# Mutating a nanobody against a bacterial Spx/MgsR protein

The target was a bacterial Spx/MgsR family RNA polymerase-binding regulatory protein.

Target sequence: MALTVYGIPTCGTCKKACQWLDSHGIAYSFVNTKLNPPNRETIADWVNTLGAKPMRNTSGQSYRALGDEKKTWTDDQWIDAFAADAMLLKRPLWVKDSQAVLVGFRASDDELKVALG

Starting nanobody, numbered sequentially along the chain: QVQLQESGGGLVQAGGSLRLSCVASGRTEGIRNRVWFRQAPGKERKFVAAIGKGSTSYAESVKGRFTISRDNAKNTVHLQMNSLKPEDTAVYYCHSFDSKKMKEYWGKGTQVTVSS

Here is the predicted structure of the unmutated complex.
């Protein structure tokens, strides 16, 4: 199993996720999406798997700056937006065996344990 | 601070083998995992293999051909690369992440070139 956690170092949820992984002895890599933003091909693969809606970071300044036009955007338009500004990606984003499997983190979440399986 | 240093890269024919090493030095007490990434020219950096406290993981493209291992006495992680293919040509980077400090450490990389 190849596990990668995409996020940023200042994200408290990302810290909790990484510490949870460490406490369970799970091997993973962490990718800082602010410093190493994923390319459009990678983001397209993620959106094709998860859909754009769960991947949106709706609580940040980048999301609010997009204006009302975003309400009508297709997944392809969201892929372009995520590729242009990785701060629009909700984090942590979990990739298992090169496939996106989950967004977010809750330590008691049985869904997370099943997804990491 | 932590420094990661890769070694063992080089030129090899398809079907051959190489063994990469990643030595960690400095204040390494927060380093619980070690990860190999690789980057081909013009492409994004991609996961290869990781080793944590009690587990290993591999990208599907290298599974069965590459083996990651740890020598705790030397603070060194190895990547044994067998049955090498031209598609494995890349700069290989050692990476670690300290989840308490939320700090990434990267080596400078070692070039692996696989000729057909």
């Amino acid at each position: 199993m190849a596990l990668t956690v995409y996020g940023i170092p200042t994200c408290g949820t990302c810290k909790k996720a990484c510490q949870w992984l460490d406490s369970h002895g799970i091997a993973y890599s962490f990718v800082n999406t602010k410093l190493n933003p994923p390319n459009r091909e990678t983001i397209a693969d993620w959106v094709n798997t998860l859909g754009a809606k769960p991947m949106r970071n709706t609580s940040g300044q980048s999301y609010r700056a997009l204006g009302d036009e975003k309400k009508t955007w297709t997944d392809d338009q969201w892929i372009d937006a995520f590729a242009a500004d990785a701060m629009l990606l909700k984090r942590p984003l979990w990739v298992k065996d090169s496939q996106a499997v989950l967004v977010g983190f809750r330590a008691s979440d049985d869904e997370l344990k099943v997804a990491l399986g | 601070q932590v420094q990661l240093q890769e070694s063992g890269g080089g030129l090899v024919q398809a079907g051959g083998s190489l063994r990469l090493s990643c030595v960690a030095s400095g204040r390494t007490e927060g380093i619980r995992n070690r990860v190999w990434f690789r980057q081909a020219p013009g492409k994004e950096r991609k996961f290869v293999a990781a080793i944590g406290k009690g587990s290993t993981s591999y990208a599907e493209s290298v599974k069965g051909r590459f083996t990651i291992s740890r020598d705790n006495a030397k603070n060194t992680v190895h990547l044994q690369m067998n049955s090498l293919k031209p598609e494995d040509t890349a700069v290989y980077y050692c990476h670690s992440f300290d989840s308490k400090k939320m700090k990434e450490y990267w080596g400078k990389g070692t070039q692996v070139t696989v000729s057909s």

Every structure and every effect on binding described here was computed, not measured.

## CDR2 and its surroundings

The first variant changed the binder's T to Y at position 56, a CDR2 site with no lasting hold on the target. Predicted binding was about the same as for the starting design, which remained the reference. The tyrosine found no stable partner either, so its ring probably had little to contribute.

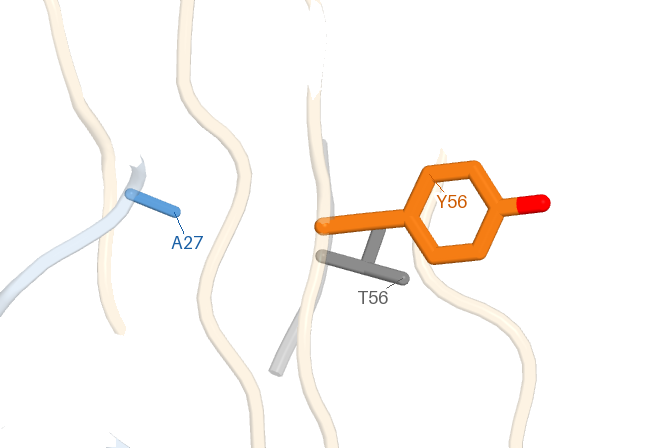
T to Y at position 56 near target A27, with the old side chain gray, the new one orange and the target blue. Dashes in these pictures mark polar contacts in a single prediction; the description keeps to bonds found in a majority of the models.

Next came K to R at position 53, where the lysine only grazed target G25. This variant was predicted to bind much like the reference and was set aside. The arginine hydrogen-bonded to the backbone of target D22 and S23, but such bonds may barely repay the cost of ordering a long, flexible side chain.

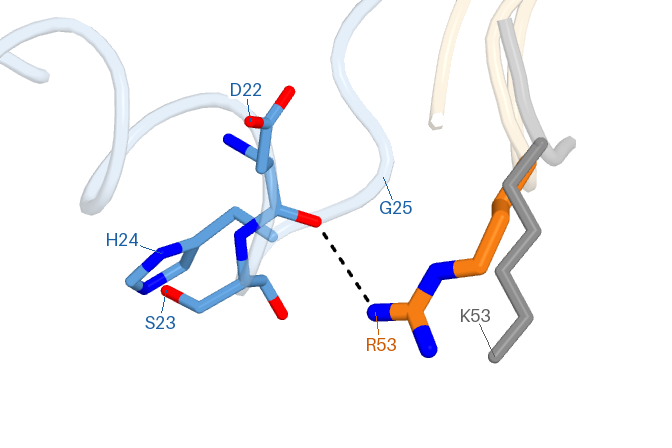
K to R at position 53, with target D22 through G25.

One variant combined R to K at position 32, S to T at position 55 and S to D at position 57. Binder R32 had rested against target D22, while S55 bonded to the target backbone at G25 and A27, and S57 at M1. Predicted binding hardly moved, and the reference stood. The replacements kept these contacts except the bond to A27, which may explain the similar result.

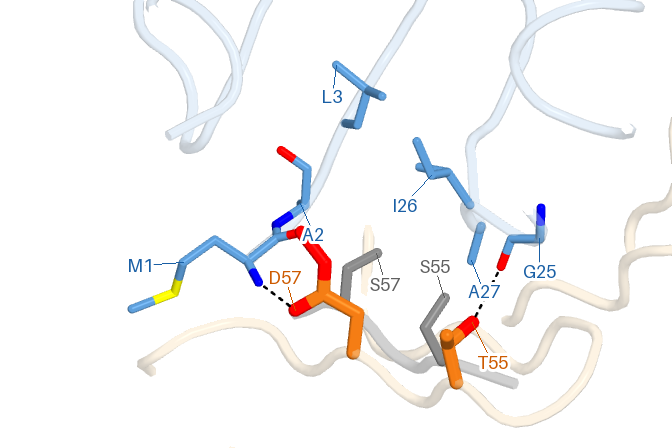
S to D at position 57 and S to T at position 55, with target M1 through L3 and G25 through A27.

G to R at position 54 replaced a glycine that lightly brushed target G25. The variant was predicted to bind better and became the reference. R54 lay against G25, and their backbones shared a hydrogen bond. Since that bond needs no particular side chain, replacing a flexible glycine may have helped by steadying the loop.

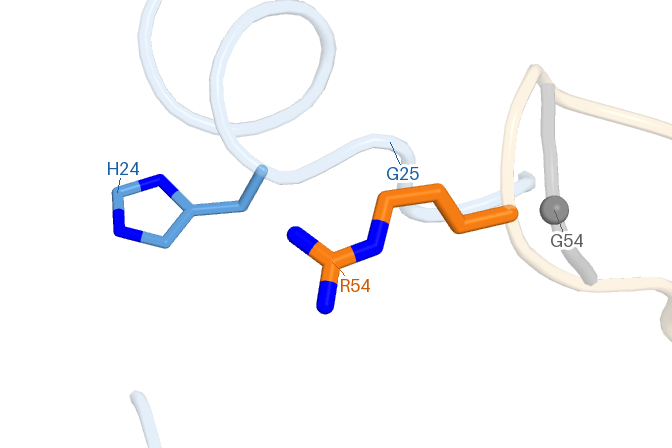
G to R at position 54, with target H24 and G25.

K to A at position 53 shortened the lysine that skimmed target G25. Predicted binding improved, and the mutation was carried forward alongside R54. The backbone of A53 now bonded to that of G25, while binder R32 gained contact with target D22 and R54 with target H24, although two framework residues lost contacts. A small side chain plausibly let CDR2 settle closer than lysine or arginine did.

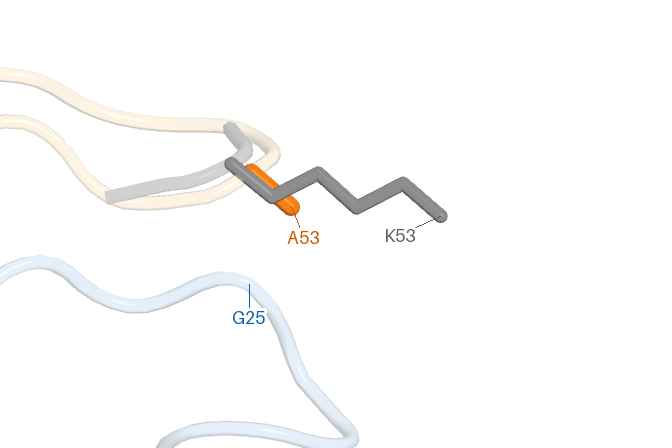
K to A at position 53, with target G25.

S to D at position 57 was then tried alone, replacing a serine bonded to the backbone of target M1. The prediction was essentially unchanged, so the serine stayed. The aspartate leaned on target M1 and A2 without that bond, and binder N33 lost its hold on target Y28. Gains and losses may have cancelled.

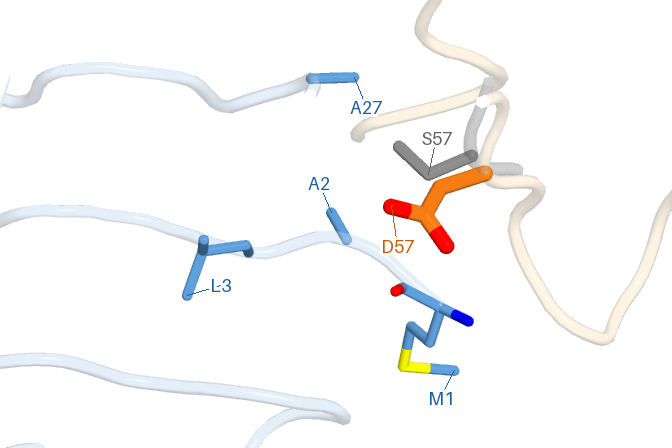
S to D at position 57, with target M1, A2, L3 and A27.

## Along the target's helix and the G25 loop

G to W at position 52 altered a glycine in faint contact with target G25, I26 and A27. This variant was predicted to bind worse and was dropped. The tryptophan touched G25 and A27 and bonded to the backbone of target D22, but binder A53 lost its bond to G25, and N33 and R54 also lost contacts. The large ring probably wedged the loop away.

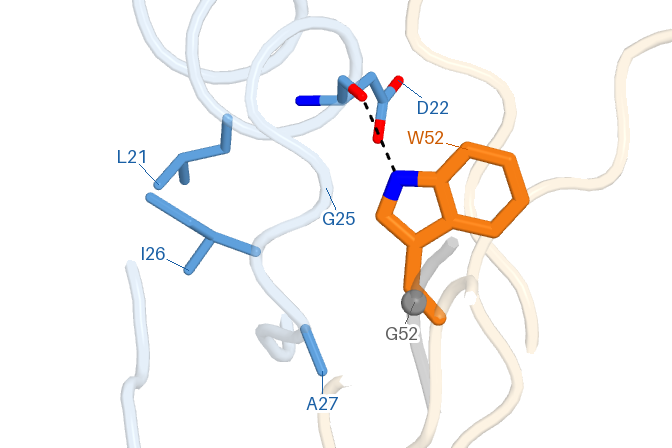
G to W at position 52, with target D22, G25, I26 and A27.

In CDR3, K to T at position 100 changed a residue whose backbone bonded to target K15. No real difference in binding was predicted, and the lysine was retained. Threonine made the same bond, suggesting that the side chain mattered little here.

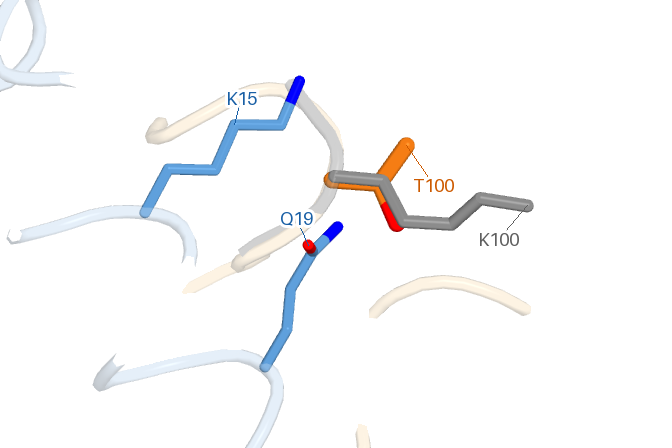
K to T at position 100, with target K15 and Q19.

G to M at position 52 returned to the glycine lying loosely beside target G25 through A27. Binding was predicted to be worse, so the reference stood. Methionine reached target D22 and A27, but the bond from binder A53 to G25 disappeared, as it had with tryptophan. Even a flexible side chain seemed too bulky for this space.

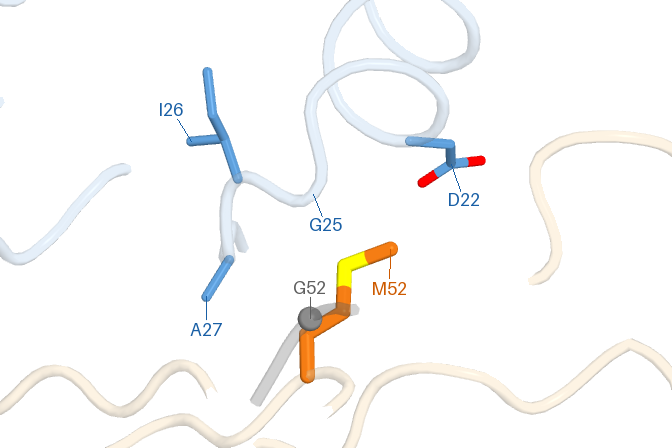
G to M at position 52, with target D22, G25, I26 and A27.

R to S at position 54 removed an arginine that lay against target H24 and G25 and bonded to the target backbone from S23 to G25. The variant was predicted to bind about equally well, and R54 stayed. Serine preserved the bonds to H24 and G25, supporting the idea that the earlier gain came from backbone geometry more than from arginine's charge or length.

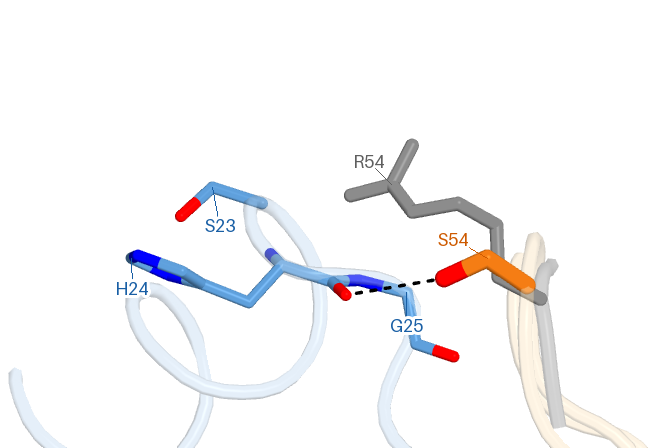
R to S at position 54, with target S23, H24 and G25.

## CDR3 and the target's N-terminal region

Another variant joined R to K at position 32, S to T at position 55 and S to W at position 99. Binder R32 had touched target D22, S55 had bonded to target G25 and A27, and S99 had met target C18 and Q19 while bonding to D22. The combination was predicted to bind far better, and all three mutations entered the reference.

K32 and T55 kept the same partners, while W99 added target K15. Elsewhere, binder F97 gained target P9, and framework residues E44 and F47 gained target N39 and S29, respectively. Broader coverage of the helix may have helped, but no single mutation could be credited.

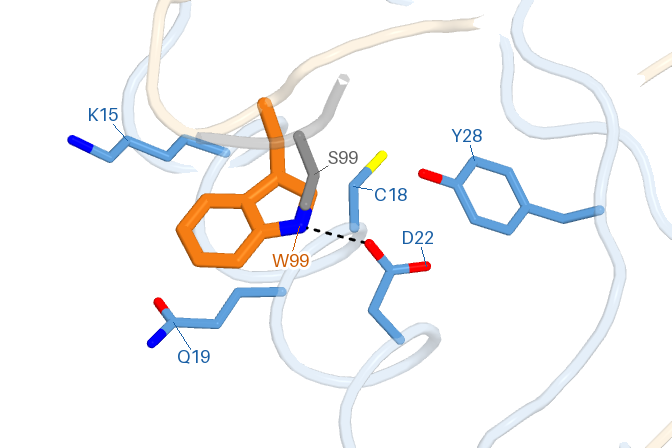
S to W at position 99, with target K15, C18, Q19 and D22.

On this reference, S to D at position 57 replaced a serine only weakly engaged with target M1, A2 and A27. The variant was predicted to bind far worse and was discarded. The aspartate pressed against M1 and A2, and although CDR3 gained some contacts, those just acquired with target P9, S29 and N39 vanished. A previously tolerated mutation may thus have shifted the whole binder.

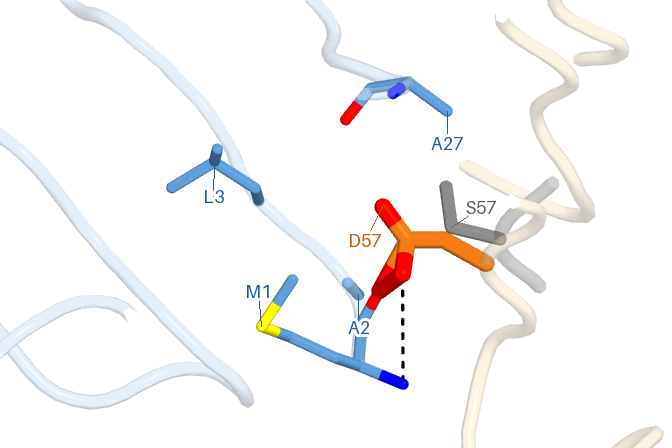
S to D at position 57, with target M1, A2, L3 and A27.

E to R at position 104 changed a glutamate that nestled against target P9, F30 and N32 and hydrogen-bonded to N32. Far worse binding was predicted, and E104 was kept. The variant could not be placed reliably on the target, so its contacts were unknown. Arginine's greater length or opposite charge may have been responsible.

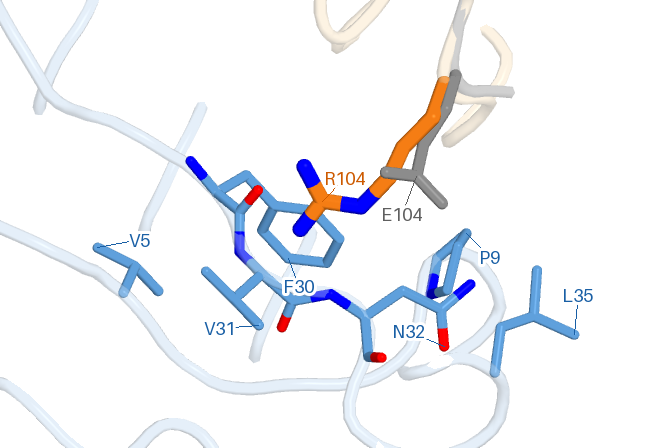
E to R at position 104, laid onto the earlier design's pose, with target P9, F30, N32 and L35.

S to D at position 57 was next combined with F to L at position 97 and W to S at position 99. Binder S57 had grazed the target's N-terminus, F97 had touched target P9, C18 and F30, and W99 had spanned target K15, C18, Q19 and D22. Predicted binding stayed level, leaving the reference in place.

D57 bonded to the backbone of target L3, L97 exchanged P9 for target Y28, and S99 lost K15. Together, the CDR3 mutations apparently offset the aspartate's penalty, perhaps by giving the binder room to adjust.

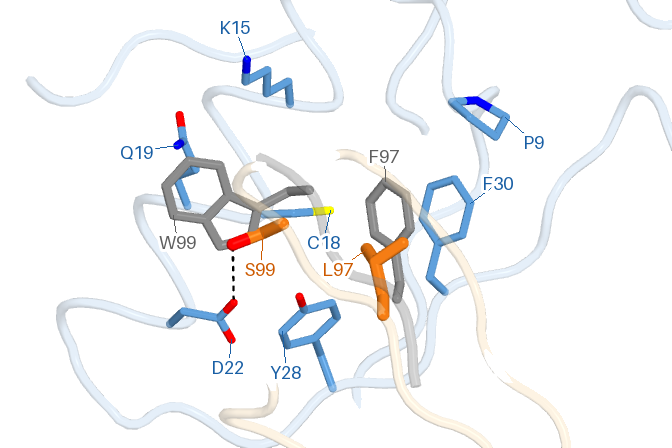
W to S at position 99 and F to L at position 97, with target P9, K15, C18, Q19, D22, Y28 and F30.

A related variant carried S to D at position 57, F to L at position 97 and K to I at position 101. S57 and F97 began with the contacts just described, while K101 had no regular partner. It was predicted to bind worse and was not kept. D57 again bonded to target L3, binder L97 and E104 lost target P9, and I101 stayed unengaged. These shifts resembled the previous variant's and did not explain the different outcome.

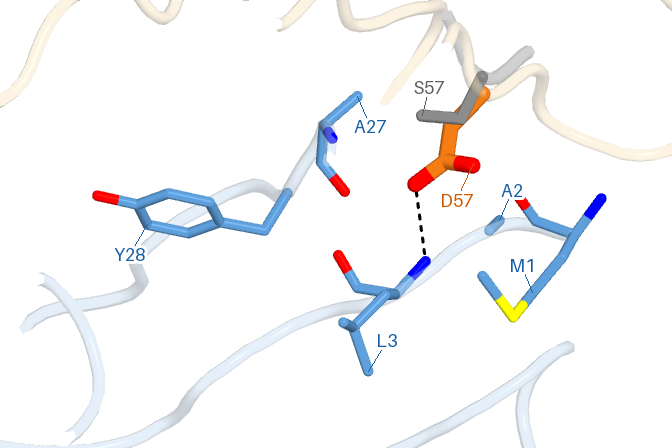
S to D at position 57, with target M1, A2, L3, A27 and Y28.

W to V at position 99 shrank the residue covering target K15, C18 and Q19 and bonding to D22. The variant was predicted to bind comparably, and W99 remained. Valine covered the same three residues without the bond, so neither that bond nor an aromatic ring appeared essential.

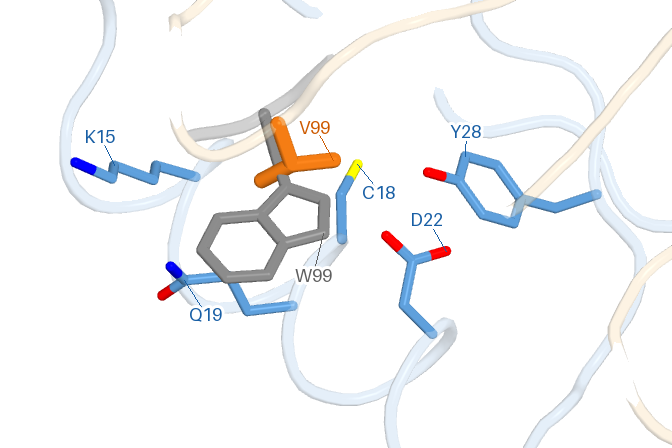
W to V at position 99, with target K15, C18, Q19 and D22.

I to L at position 31 was tried with S to D at position 57 and W to S at position 99. Binder I31 had lacked a consistent partner, S57 had brushed the target's N-terminus, and W99 had covered its helix. This variant was predicted to bind worse and was rejected. L31 remained unengaged, D57 met target M1 and A2, and S99 lost target K15. Binder F47 and F97 lost the same contacts as with D57 alone on this reference, making the aspartate a plausible but unproven cause.

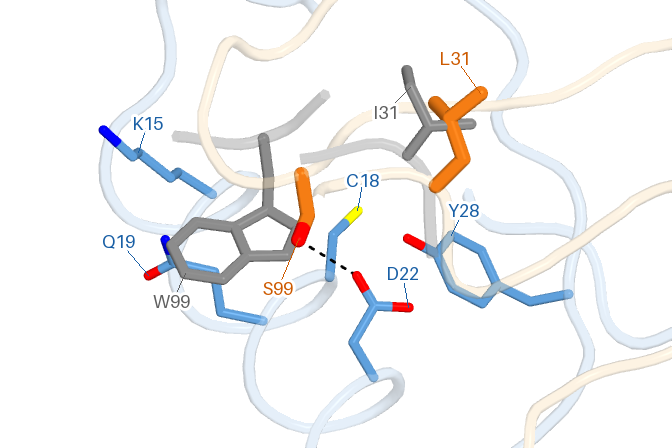
W to S at position 99 and I to L at position 31, with target K15, C18, Q19, D22 and Y28.

## The whole interface

The best design carried K32, A53, R54, T55 and W99, and was predicted to bind far better than the starting nanobody.

Final sequence: QVQLQESGGGLVQAGGSLRLSCVASGRTEGIKNRVWFRQAPGKERKFVAAIGARTTSYAESVKGRFTISRDNAKNTVHLQMNSLKPEDTAVYYCHSFDWKKMKEYWGKGTQVTVSS

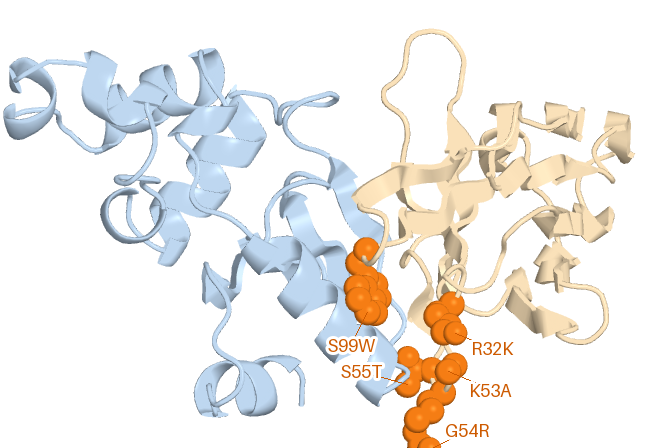
The final complex, with the target pale blue, the binder pale orange and the side chains that differ from the start as orange spheres.

The predictions favored a CDR2 that met target G25 backbone to backbone. That meant glycine at binder position 52, a small alanine at 53, and arginine or serine in place of glycine at 54, with serine or threonine at 55 also reaching target A27. Nearby, binder N33 held target Y28, and either lysine or arginine at 32 met target D22.

In CDR3, they favored a hydrophobic residue at 97 against target C18 and F30, tryptophan or valine at 99 across target K15, C18 and Q19, and glutamate at 104 beside target N32, with binder M102 covering target P9 and T10. They disfavored bulk at 52, arginine at 104 and, once K32, T55 and W99 were present, aspartate at 57.